# Shaping a nanobody against a CdiI immunity protein

The target is a CdiI immunity protein domain-containing protein from Burkholderiaceae.

Target sequence: MIDESEYPEFHVLFGAYLNQDSEYWGETVDEIVSCFKRDSSPEEIQATLAEIDKFKKETAENLDEIFSETYGFNFDPILWGYTTESFFEELRRLLRE

Starting nanobody, numbered sequentially rather than by an antibody scheme: EVQLVESGGGVVQPGGSLRLSCAASGFTFELYLMSWVRQAPGKGPEWVSSIIPGRGVTLYADSVKGRFTISRDNSKNTLYLQMNSLRPEDTALYYCAKEAFFSGRGEYSSQGTLVTVSS

Co-folded model of the target and the binder:
């Protein structure tokens, strides 16, 4: 569906931070993303922001389905109180702070 | 198929050192979080350390922080654990694991390598 190799920053974010072990980092998306930011360079943060834009454009109206198929084993936004879309908006806000 | 094979365990006196190795195959090693997990006799598994791909970030359980060092050599598909200042409570079977972390989900080696710390 999408080429995951074009999303290296998502691989790190959902592979090591927002996954089934996220409680190591924190209890909320805000807290977990703060840890991801501390461990990332400014260039890596900007790349993550760009990946959000690219993912939303490539998936268009199929955002929920494709996100779930690609990263849903690691992270399900609904369990955290988000839609996929609202999660990406919150993630964008947190990365820009 | 994922294969993880540990080595380097043994018997050592308190205060001693050991270096564990884990040879990995069957997956693109450099892309994955890798961990060490240990299981002492009669106890459940305990997360020891992890190393995050692509960032160089290393994580440690409080019980081993300052004494153990996790590292990886992506050119050799090998994970390492340098264990210094060993204590009797470090006695355990040590497993390496792909993507296993605090939750214990992931792919573990089948046998582990035994570390015994006793005087």

All structures and binding outcomes here are computed, not measured.

## Binder position 55 and the loops around it

Problem: The first candidate changes the binder's arginine 55 to glycine and phenylalanine 101 to leucine. Is predicted binding stronger or weaker?

Solution: Much weaker. Arg55 starts with salt bridges to the target's Glu9 and Glu44, which glycine cannot make, while Phe101 rests against target Asp21. The candidate has no reliable pose, so blaming the lost charge is an inference.

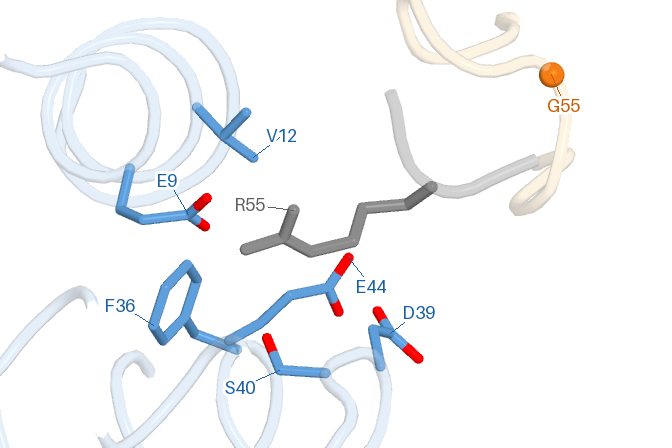
Arginine 55 to glycine, overlaid on the earlier pose near target Glu9 and Glu44, with the old side chain gray, the new orange and target residues blue. Here and below, any dashes link polar atoms that lie close in one sampled model; the text counts only contacts that most of the models share.

Problem: Does changing arginine 55 to phenylalanine and phenylalanine 102 to lysine damage the interface?

Solution: Yes, predicted binding suffers badly, and no convincing complex emerges. A neutral ring cannot replace Arg55's salt bridges, and lysine removes the ring that Phe102 lays against target Asp21. Either loss could matter.

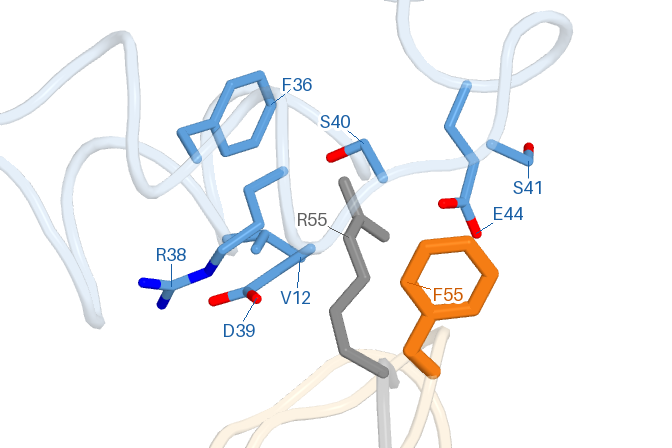
Arginine 55 to phenylalanine, near target Val12, Ser40 and Glu44.

Problem: Would leucine 33 to phenylalanine, with serine 103 to phenylalanine, make binding worse or better?

Solution: Worse, in the prediction. Phe33 keeps leucine's contact with target Ala16 and adds Gly15, but Phe103 forfeits serine's hydrogen bonds to target Asp21. Binder Arg55 also stops packing against target Ser40. The added bulk probably cannot repay those losses.

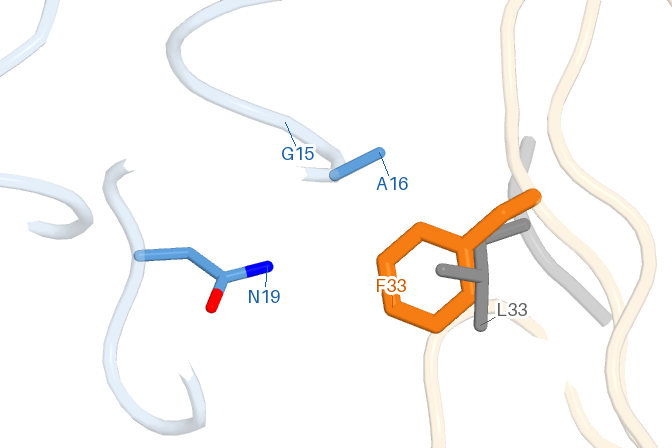
Leucine 33 to phenylalanine, beside target Gly15, Ala16 and Asn19.

## Around the target's His11 and Tyr24

Problem: With glutamate 30 to arginine and leucine 31 to phenylalanine, does the binder hold on as well as before?

Solution: Yes, and it is predicted to hold better. Leu31's backbone hydrogen bond to target His11 gives way to Phe31 packing against Ser5 and His11, and binder Phe102 gains target Tyr24. Position 30 makes no lasting contact either way, though arginine may suit this acidic target. Both substitutions carry forward into the current lead.

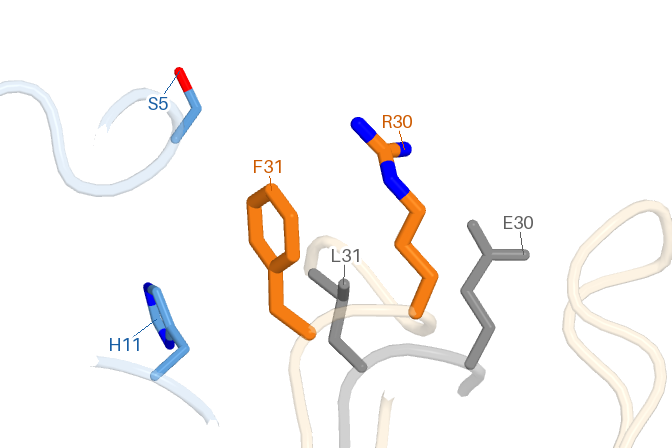
Leucine 31 to phenylalanine and glutamate 30 to arginine, with target Ser5 and His11.

Problem: Would leucine 59 to valine and phenylalanine 101 to tyrosine be worth keeping?

Solution: No, computed binding declines sharply. Val59 still meets the target's Tyr24 and Trp25, though its shorter side chain may fit less snugly. Tyr101 keeps target Asp21 and trades Tyr24 for a hydrogen bond to Ala16's backbone. Binder Arg55 loses its packing against target Ser40.

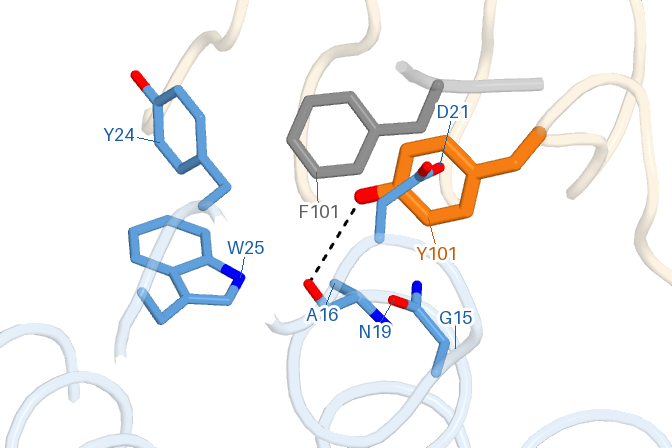
Phenylalanine 101 to tyrosine, near target Ala16, Asp21 and Tyr24.

Problem: Pick the word for binding after phenylalanine 31 to tyrosine and proline 53 to aspartate: stronger or weaker?

Solution: Weaker, by a wide predicted margin. The contacts do not explain it: position 31 still lies against target Ser5 and His11, and position 53 still grazes Val12. Swapping rigid proline for a negative charge might unsettle the loop.

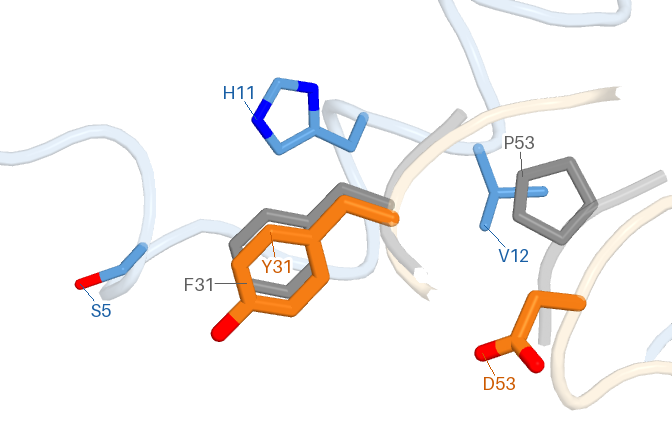
Phenylalanine 31 to tyrosine and proline 53 to aspartate, with target Ser5, His11 and Val12.

Problem: Do phenylalanine 31 to arginine and leucine 33 to tryptophan harm the interface?

Solution: Yes, modelled binding suffers greatly. Arg31 replaces the ring's packing with a backbone hydrogen bond to target His11. Trp33 spreads from target Ala16 onto Gly15, while binder Phe101 loses target Tyr24. A large ring at 33 may crowd its neighbours.

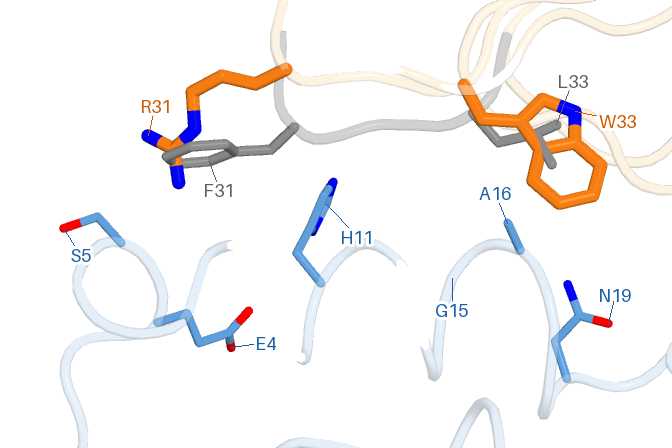
Phenylalanine 31 to arginine and leucine 33 to tryptophan, near target His11, Gly15 and Ala16.

Problem: Would tyrosine 32 to glutamate, with leucine 59 to phenylalanine, leave binding better or worse?

Solution: Far worse, as computed. Glu32 hydrogen-bonds to target His11 where tyrosine packed, but brings negative charge toward an acidic protein. Phe59 keeps target Trp25 and loses Tyr24. Binder Phe101 also loses Tyr24, and Arg55 no longer packs against target Ser40.

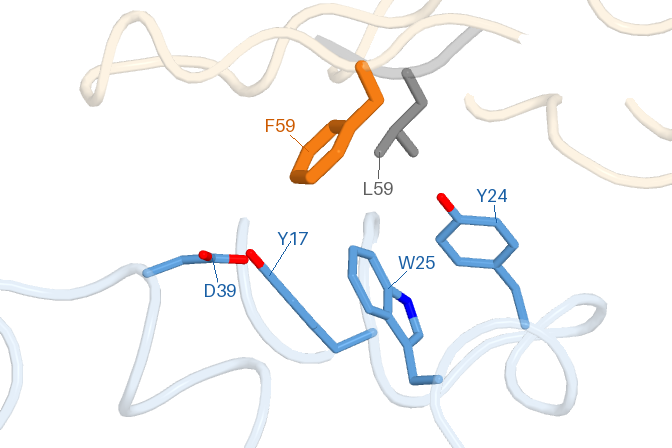
Leucine 59 to phenylalanine, beside target Tyr24 and Trp25.

## The target's acidic residues and Ala16

Problem: After arginine 55 to lysine and phenylalanine 101 to arginine, is the binder's grip as good as before?

Solution: No, the predicted grip is much weaker. Lys55 keeps both salt bridges and the hydrogen bond to target Ser40, but its packing shifts from Ser40 and Glu44 to Phe36 and Asp39. Arg101 keeps target Asp21 and loses Tyr24. Either substitution could be responsible.

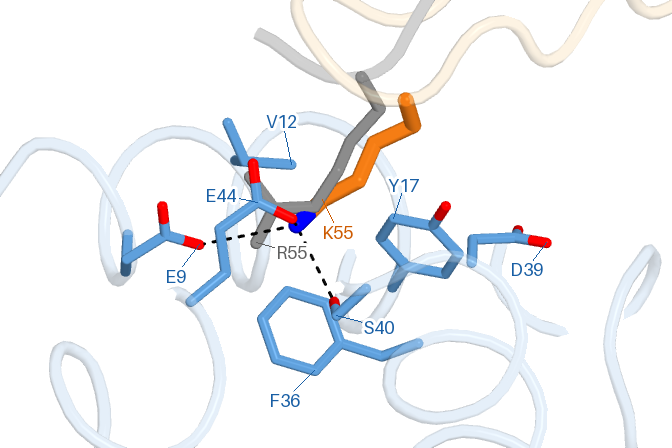
Arginine 55 to lysine, among target Glu9, Phe36, Asp39 and Glu44.

Problem: If leucine 33 to alanine and phenylalanine 101 to arginine were adopted, would they be worth keeping?

Solution: Yes, predicted binding improves greatly. Ala33 only brushes target Ala16, Arg101 only brushes Asp21, and binder positions 59 and 101 both leave Tyr24. In exchange, the binder's Phe31, Pro53 and Glu99 gain packing against target Pro8, Val12 and Gly15, respectively.

A smaller residue at 33 may let the binder settle closer, which fits the setbacks with phenylalanine and tryptophan there, although neither substitution is tested alone. Both join the current lead.

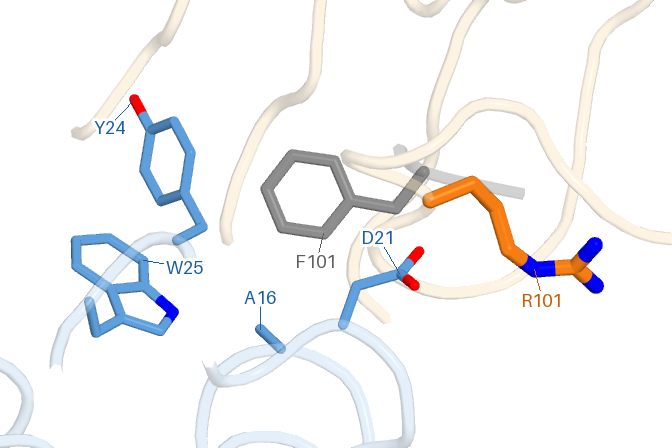
Phenylalanine 101 to arginine, near target Ala16, Asp21 and Tyr24.

Problem: Is binding stronger or weaker with arginine 55 to histidine and alanine 100 to tyrosine?

Solution: Much weaker in the model, which finds no dependable pose. Histidine is shorter than arginine and mostly neutral, a poor match for target Glu9 and Glu44. Ala100 nestles against target Ala16 while its backbone hydrogen-bonds to Gly15 and Asn19, probably leaving little room for tyrosine.

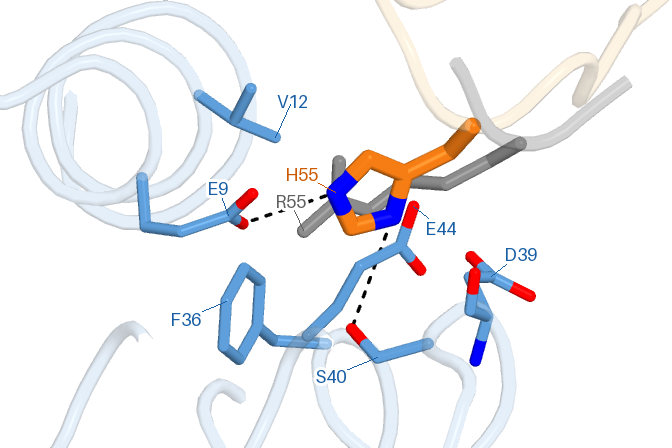
Arginine 55 to histidine, near target Glu9, Ser40 and Glu44.

Problem: Does changing arginine 30 to serine and glycine 54 to alanine damage the interface?

Solution: No, binding is expected to stay about the same. Position 30 still has no stable partner, and position 54 still skims target Glu44, suggesting that Arg30's charge matters little. The current lead stays unchanged.

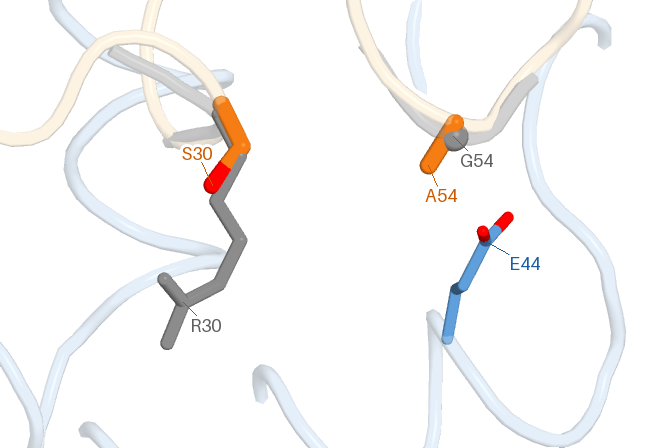
Glycine 54 to alanine and arginine 30 to serine, with target Glu44.

## Aromatic packing and backbone contacts

Problem: Would isoleucine 52 to leucine and phenylalanine 102 to valine make this a worse binder or a better one?

Solution: Far worse by prediction, with no trustworthy pose. Ile52 fits against the target's Ala16, Tyr17 and Trp25, and Phe102 covers its Asp21, Tyr24 and Trp25. Both replacements remain hydrophobic, so shape and reach probably matter here.

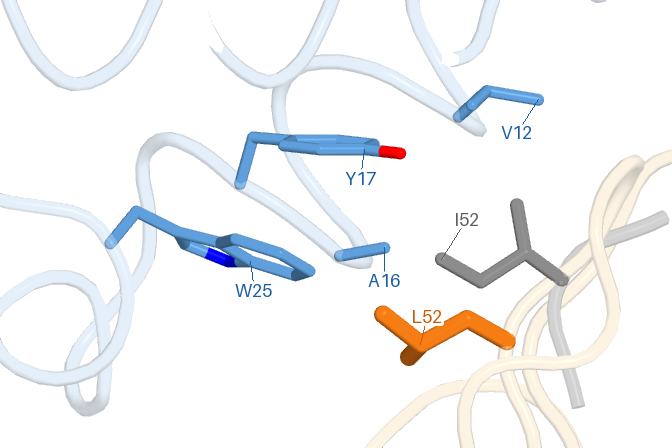
Isoleucine 52 to leucine, beside target Ala16, Tyr17 and Trp25.

Problem: Does a candidate with alanine 100 to glutamate and serine 103 to asparagine hold on as well as the current lead?

Solution: No, its computed hold is far poorer and its placement uncertain. Glutamate may force bulk and charge into Ala100's close approach to target Gly15. Asparagine may not reproduce the geometry of Ser103's hydrogen bonds to target Asp21.

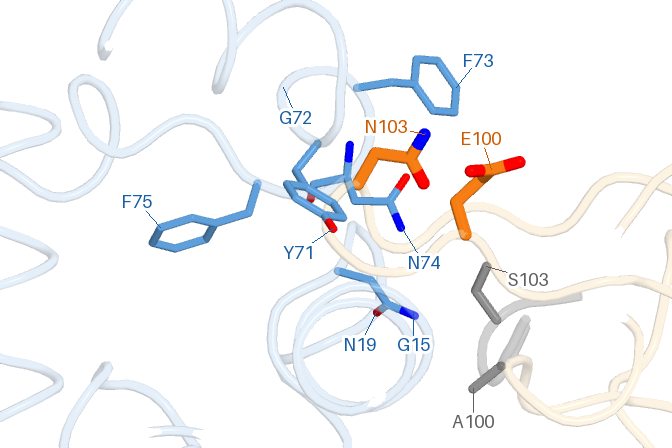
Alanine 100 to glutamate and serine 103 to asparagine, overlaid on the earlier pose near target Gly15, Asn19 and Asn74.

Problem: Are tyrosine 32 to serine and valine 57 to alanine worth adopting?

Solution: No, predicted binding falls steeply, leaving no clear docking position. Tyr32 leans on target Glu4 and His11, and Val57 on target Asp39. Shrinking both presumably strips away useful packing.

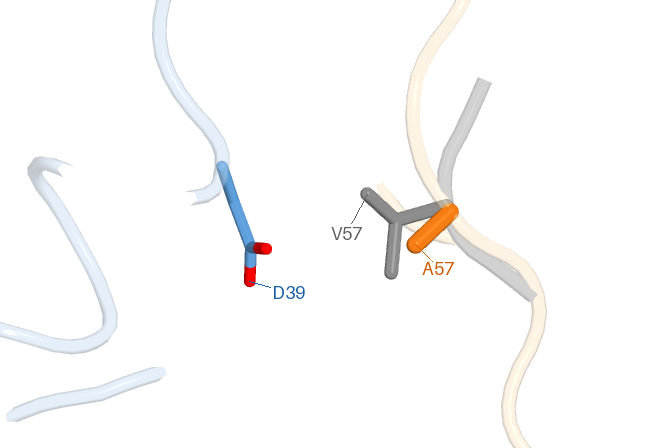
Valine 57 to alanine, overlaid on the earlier pose beside target Asp39.

Problem: Which describes binding after arginine 55 to tyrosine and alanine 100 to methionine: stronger or weaker?

Solution: Much weaker, as modelled, and the binder cannot be placed reliably. Tyrosine offers no positive charge to target Glu9 and Glu44, and methionine may be too large beside target Gly15 and Ala16.

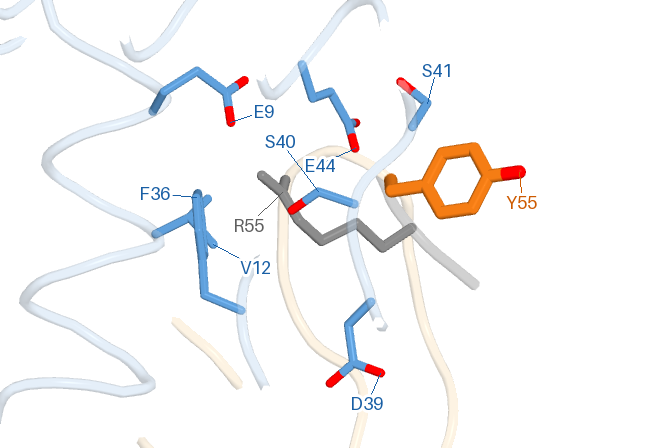
Arginine 55 to tyrosine, near target Glu9, Val12 and Glu44.

## The whole interface

The best design combines glutamate 30 to arginine, leucine 31 to phenylalanine, leucine 33 to alanine and phenylalanine 101 to arginine. It is predicted to bind far better than the start, with a confidently modelled interface.

Final sequence: EVQLVESGGGVVQPGGSLRLSCAASGFTFRFYAMSWVRQAPGKGPEWVSSIIPGRGVTLYADSVKGRFTISRDNSKNTLYLQMNSLRPEDTALYYCAKEARFSGRGEYSSQGTLVTVSS

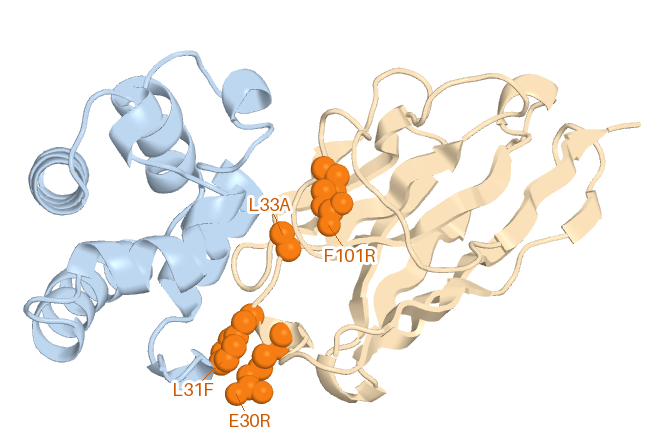
The final complex, with the target pale blue, the binder pale orange and side chains that differ from the start as orange spheres.

Because substitutions come in pairs, individual preferences are inferences. The predictions favor arginine at binder position 55, bridging target Glu9 and Glu44, and aromatic Phe31 and Tyr32 against target His11. They favor hydrophobic Ile52, Leu59 and Phe102 around target Trp25, and Ser103 hydrogen-bonding to target Asp21. Near target Gly15 and Ala16, they prefer alanine at binder positions 33 and 100.

Position 30 appears tolerant, and 101 need not be aromatic. The predictions discourage replacing Arg55, adding bulk at 33 or 100, trimming the rings at 31, 32 or 102, and introducing acidic residues at 32, 53 or 100.